Designing a minibinder against a bacterial rubrerythrin domain

A tryptophan, flanked by methionines and acidic side chains, marked the helical site on the target, a bacterial rubrerythrin diiron-binding domain-containing protein. The starting design, a 92-residue minibinder, laid two helices across it. Nothing was measured in a laboratory: every structure was predicted, and every effect was judged by computation.

Target sequence: MELSTFQISKIELIADYEMAVMELYWVYSETFPEHRTFWIDMADDERKNTEWIRSTIEQIKCDKIDYNRDRFNIEAIRTSMNFIKTQIKEALEHKVSIITALANAAGIEDSMAKKKFYEIIKDDNPEAKALYQKFLAENQRHRDRLIQYRSKIK

Starting binder sequence: SLREVEERLHRAMRQLFRVTRRDFDSIFDEFEGNGHGHGHDDDDSDEQYDQLREEIREMRYQLWDQVSPLFDELKELRKRDEESDDDDDDDV

Co-folded model of the target and the binder:
């Protein structure tokens, strides 16, 4: 099965989104030095998510993971990426409190953009199903970490 | 040392942010159609923006490939430092 350049460009937006999330968490590590290690660890986790997505895209290009997609809905990713862009700008301008940053991160981990990627892959084959379960577990773990960390602050 | 890797990562991430933030703002605005409500009449405009977006994505991936190994190095050094601190504490 061969994907068009346009279809590959759409899937790559998911990797762009994960890169943007990693960048936001790194910006938070600089914005909140007293929470630096926490945010660097969050950024590192999103770096690993990005590597998984890039690897999955390569497997799709090499026909190792079946991907059959006109159901990719780009609008959830667009909205989420615009939100990330805004939060990066506000953090760089020092307009964000640590409580707000933690709330933003929790919303990102709960976002529909990651679910759209999972829906595209999860229904195609068993390897996609395993990736879907892994992404679900990682999102839950990240959300739990954020809630737990927030409770230690207040 | 852990400190040296952290400073290298800070510098590399700042370079990535400079490129990504400027180009990201342009792409996001064009991708959302905010600046191109006038482009509703032409598929060639969409193809040009797809080409630009792909070029910027490649640039971001190249910078990412420079940044990503530094995260791996940082994580390894932090892990070794934690193990060394435990051993050193036992000797003290």
């Amino acid at each position: 099965m061969e994907l068009s350049t346009f279809q590959i460009s759409k899937i790559e937006l998911i990797a762009d989104y994960e890169m943007a999330v990693m960048e936001l968490y790194w910006v938070y590590s600089e914005t909140f030095p007293e929470h630096r290690t926490f945010w660097i660890d969050m950024a590192d986790d999103e770096r690993k998510n990005t590597e998984w997505i890039r690897s999955t895209i390569e497997q799709i290009k090499c026909d190792k993971i079946d991907y059959n997609r006109d159901r990719f809905n780009i609008e959830a990713i667009r909205t989420s990426m615009n939100f990330i862009k805004t939060q990066i700008k506000e953090a760089l301008e020092h307009k964000v409190s640590i409580i707000t940053a933690l709330a933003n991160a929790a919303g990102i981990e709960d976002s529909m953009a990651k679910k759209k990627f999972y829906e595209i892959i999860k229904d195609d084959n068993p390897e996609a199903k395993a990736l879907y379960q892994k992404f679900l577990a990682e999102n839950q773990r990240h959300r739990d970490r954020l809630i737990q960390y927030r409770s230690k602050i207040k | 040392s852990l400190r040296e890797v952290e400073e290298r990562l800070h510098r590399a991430m700042r370079q990535l942010f400079r490129v990504t933030r400027r180009d990201f703002d342009s792409i996001f605005d064009e991708f959302e159609g905010n600046g191109h409500g006038h482009g509703h009449d032409d598929d060639d405009s969409d193809e040009q923006y797809d080409q630009l977006r792909e070029e910027i994505r490649e640039m971001r991936y190249q910078l990412w490939d420079q940044v990503s190994p530094l995260f791996d190095e940082l994580k390894e050094l932090r892990k070794r430092d934690e193990e060394s601190d435990d051993d050193d504490d036992d000797d003290v």

Each mutant was made by editing the current lead, the best binder up to that point. The first combined H10K, T20R and Y61S. Binder H10 had touched target W26 and E30, T20 had rested on target E23, and Y61 on target M19 and R54. The set was predicted to be helpful and became the current lead. K10 and R20 formed salt bridges with target E30 and E23, respectively, while S61 made no lasting contact. Matching these acidic residues with positive charges probably helped, though no edit was tested alone.

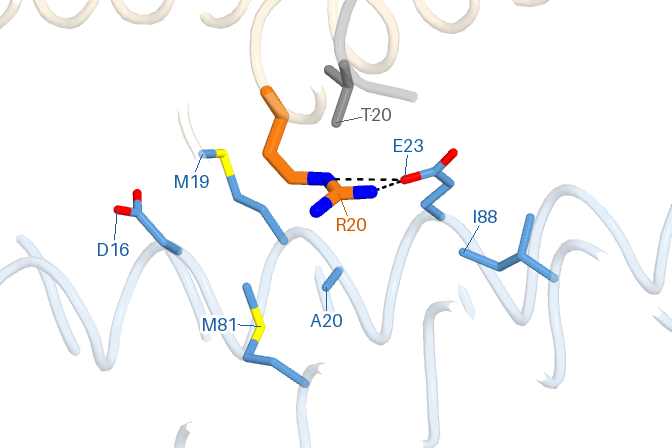
T20R, with the old side chain gray, the new one orange, and target residues including M19, A20 and E23 blue. The close-ups each come from a single predicted structure, whose polar contacts are dashed; some don't hold up in repeat predictions, and the text doesn't count them.

Next came L16V, F24L and E30P. Binder F24 had leaned on target M81, while L16 and E30 only grazed target M22 and F6. This mutant was predicted to be harmful and was dropped. L24 still reached target M81, but binder F28, F31 and E32 lost packing. Proline may have disturbed that stretch of the first helix.

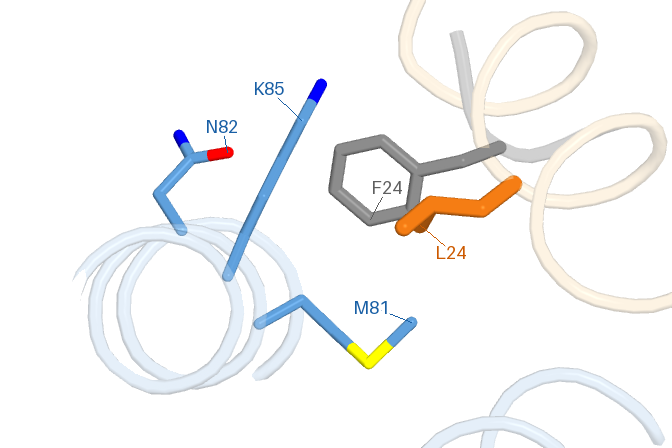
F24L beside target M81, N82 and K85.

Another mutant carried F24I, E30G, E32F and F71Y. Besides the contacts of binder F24 and E30, it tested E32's salt bridge to target R78 and F71's seat among target W26, A43, D44 and R47. It was predicted to be harmless but no improvement, so the lead stayed. F32 lay against target I74, E75 and R78, and Y71 hydrogen-bonded to the target backbone. These gains may have offset the lost salt bridge.

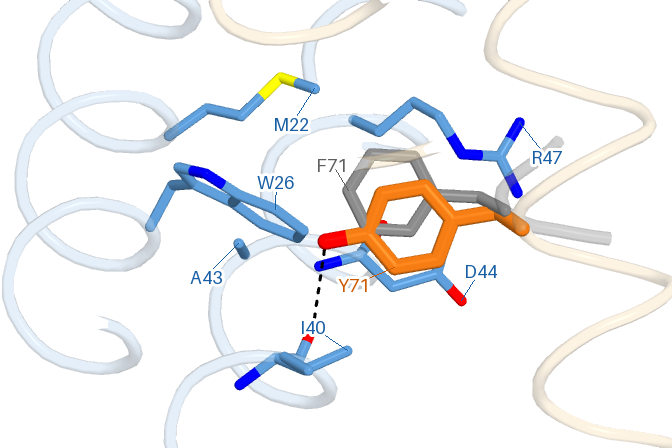
F71Y among target W26, I40, A43, D44 and R47.

F24M, F31I, E32M and R78Q were tried together. Binder F24 and E32 had met target M81 and R78, F31 had covered a patch including target F6, L13 and I74, and binder R78 had paired with target D41. The predicted effect was neutral, and the edits were not kept. I31 reached the same patch and M24 retained target M81, suggesting that other nonpolar side chains could serve there.

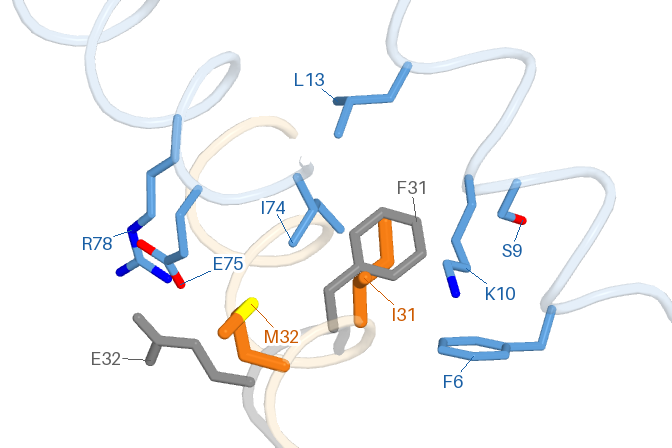
F31I and E32M near target F6, L13, I74 and R78.

L9W, F24Y and F28Y changed binder residues that had touched, respectively, target W26, target M81, and a patch including target L13, I74 and I77. The combination was predicted to be harmful and was discarded. The binder shifted, Y28 kept only target I74, and binder M13 and F17 lost target W26. Extra bulk or added hydroxyl groups may have fitted these nonpolar surfaces poorly.

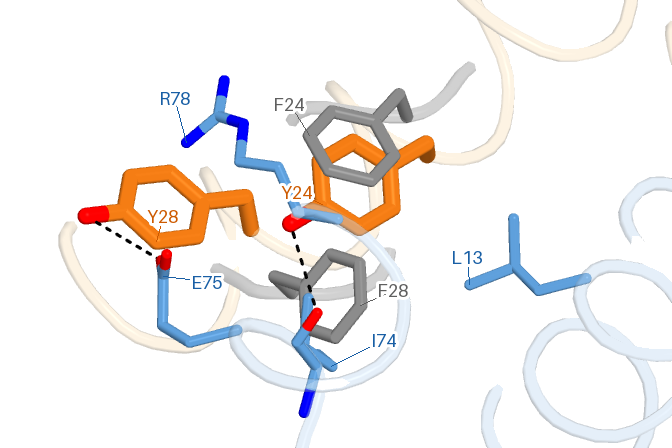
F28Y and F24Y near target L13, I74 and R78, with the old binder laid onto the new pose.

The next mutant joined L9A, F17M, E32D and F71Y. Binder L9, F17 and F71 had all touched target W26, and E32 had paired with target R78. Predicted to be very harmful, it was set aside. The pose moved, M17 retained only target E23, and binder W64 no longer rested on target E51. Since F71Y had appeared in a harmless mutant, thinner packing at positions 9 and 17 was a plausible cause, though neither was tested alone.

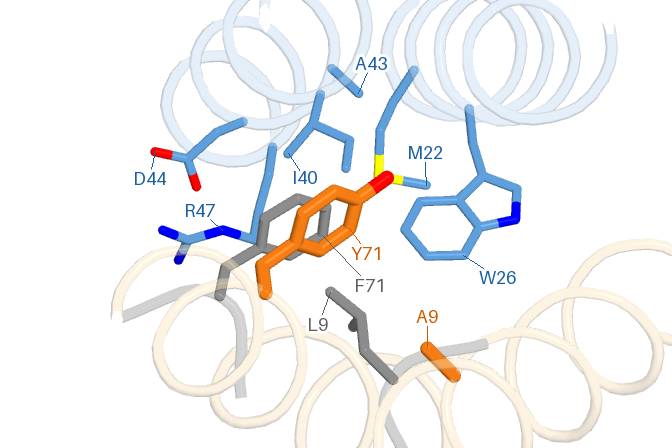
F71Y and L9A around target M22, W26 and R47.

L9V, K75F and R78K followed. Binder L9 had lain against target W26, while binder K75 and R78, on the second helix, had formed salt bridges with target D44 and D41. The set was predicted to be strongly harmful, and the lead stood. V9 still touched the tryptophan and F75 lay across target I40, D41 and D44, but those salt bridges were gone. Their loss, the shorter side chain at position 9, or both could have been responsible.

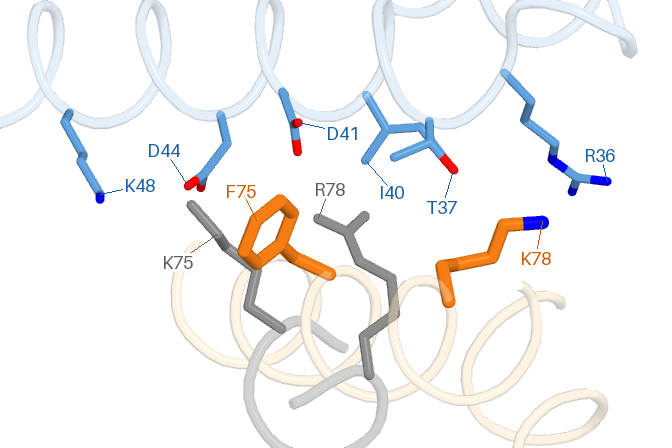
K75F and R78K near target I40, D41 and D44.

G33M altered a binder glycine with no stable target contact. It was predicted to be harmless, without benefit, and was not carried forward. The methionine also found no partner, presumably because it lay too far from the target.

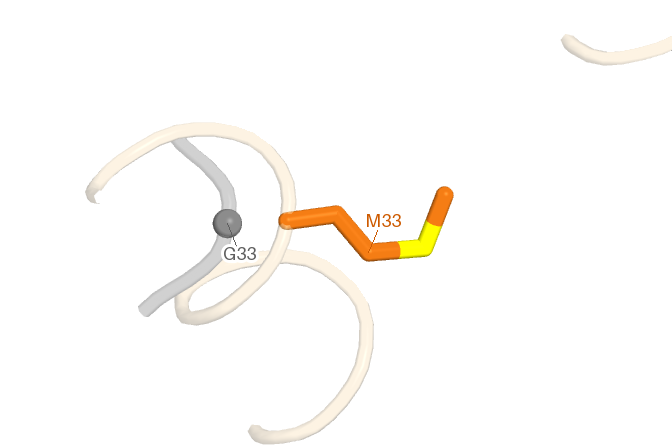
G33M, with no target residue close enough to be drawn.

K75M replaced a binder lysine that had paired with target D44 but also sat near the positive charge of target K48. This single edit was predicted to be helpful and entered the current lead. M75 still pressed against target D44, and binder D65 gained a salt bridge with target R54. Methionine probably preserved the packing of a long side chain while removing repulsion.

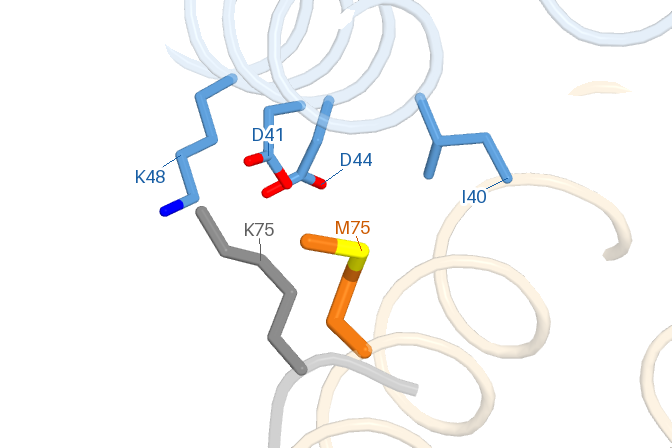
K75M beside target D44 and K48.

F31I, R53F, W64F and F71M made up the following mutant. Binder F31 had touched target Y67, R53 had grazed target F6, W64 had lain on target M19 and M22 and hydrogen-bonded to target E51, and F71 had met target W26. Predicted to make no real difference, the edits were left behind. The binder shifted, I31 and F53 had no lasting partners, and M71 touched target M22 instead of W26. F64 lost the hydrogen bond but kept the packing, which may have mattered more.

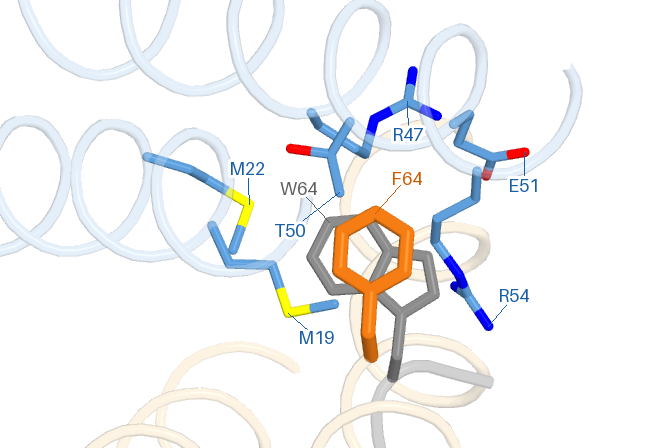
W64F among target M19, M22, R47 and E51.

K10F, D25E, H40Q and R53D were then combined. Binder K10 had brushed target W26 and E30, D25 had paired with target K85, R53 had grazed target F6, and loop residue H40 had no regular partner. Together they were predicted to be harmful, and none was kept. F10 rested on target E30, while E25 only skimmed target N82. Losing the salt bridge to target K85 was one plausible cost.

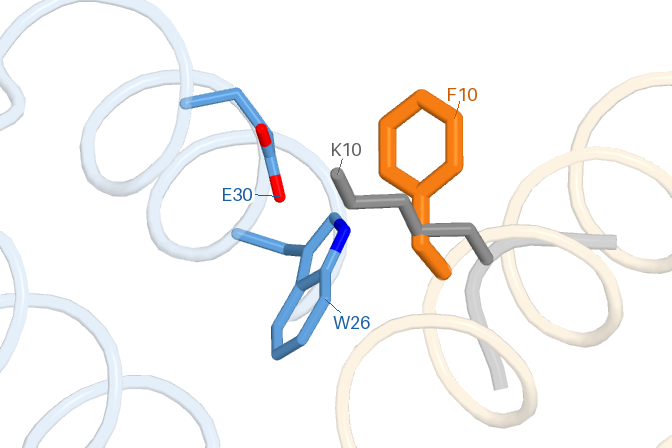
K10F beside target W26 and E30.

L9V, L74D and M75I came next. Binder L9 and M75 had contacted target W26 and D44, and L74 had lightly touched target I40. This mutant was predicted to be severely harmful and was rejected. It could not be placed reliably on the target, so its contacts were unknown. An aspartate near target I40, D41 and D44 might have been unfavourable, and L9V had also appeared in an earlier, very harmful set.

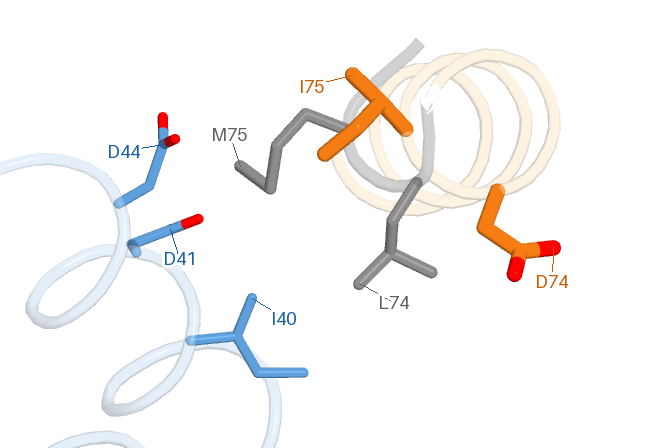
L74D and M75I near target I40, D41 and D44, with the mutant laid onto the earlier design's pose.

R21N, D23K, R53F and R60Q were made together. Binder R21 and D23 had sat near like charges, target K85 and D16, while R53 had brushed target F6 and R60 had paired with target D16. The mutant was predicted to be helpful and became the current lead. In a shifted pose, N21 rested on target K85, K23 formed salt bridges with target E12 and D16, F53 lay on target F6 and S9, and Q60 hydrogen-bonded to target D16. Relieving repulsion probably contributed, though no edit was isolated.

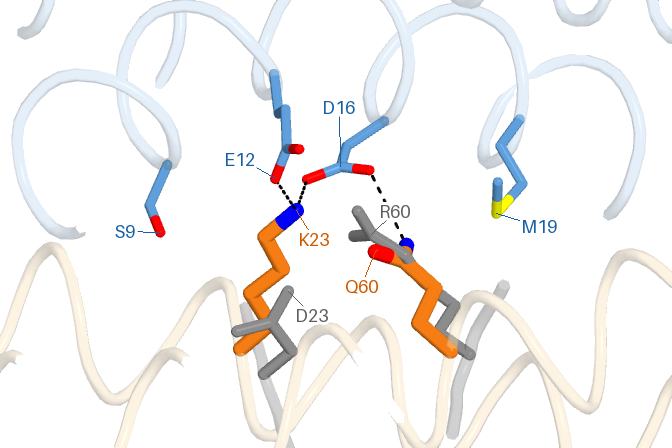
R60Q and D23K beside target E12, D16 and M19.

N34E changed a binder loop residue with no regular target partner. Its predicted effect was neutral, and it was not kept. E34 only skimmed target F6, probably too lightly to matter.

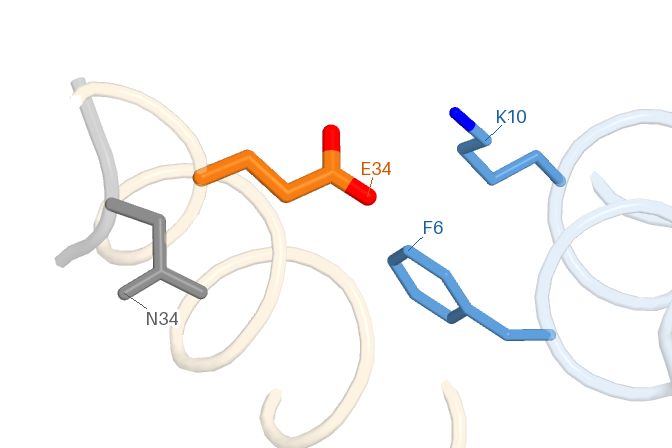
N34E near target F6 and K10, with the old binder laid onto the new pose.

D65N removed the charge from a second-helix binder residue that no longer paired with target R54. It was predicted to be harmless but no gain, so the lead was unchanged. N65 likewise made no lasting contact, consistent with a minor role.

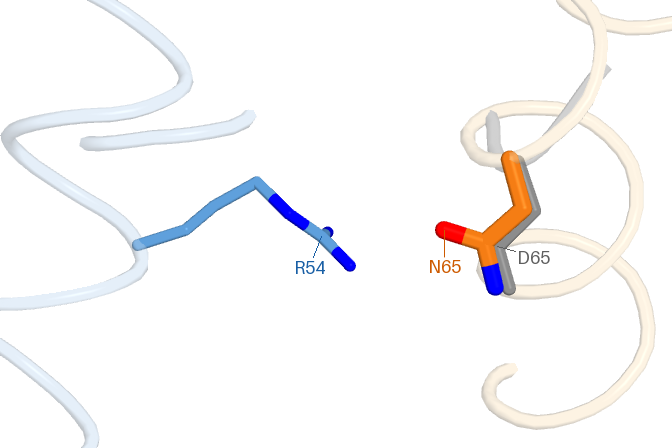
D65N near target R54.

The best design overall carried H10K, T20R, R21N, D23K, R53F, R60Q, Y61S and K75M. It was predicted to be far better than the start, with a confidently modelled interface.

Final binder sequence: SLREVEERLKRAMRQLFRVRNRKFDSIFDEFEGNGHGHGHDDDDSDEQYDQLFEEIREMQSQLWDQVSPLFDELMELRKRDEESDDDDDDDV

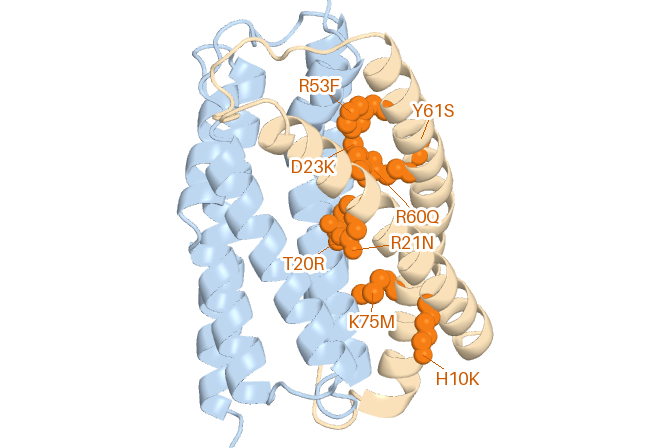
The final complex, with the target pale blue, the binder pale orange, and side chains that differ from the start as orange spheres.

The predictions favoured a nonpolar core bordered by matched charges. Binder L9, M13, F17, W64 and F71 covered the region around target M19, M22 and W26, while binder F24 and F28 covered target M81, L13 and I74. Positive side chains at binder positions 10, 20, 23 and 78 faced acidic target residues, and binder D25 and E32 met target K85 and R78. Uncharged side chains were favoured at positions 21 and 75, where like charges had been close, with methionine at 75 the clearest case. The changes to avoid, each seen only alongside other edits, were replacing binder L9 with smaller or bulkier residues, tyrosines at 24 and 28, proline at 30, and aspartate at 74.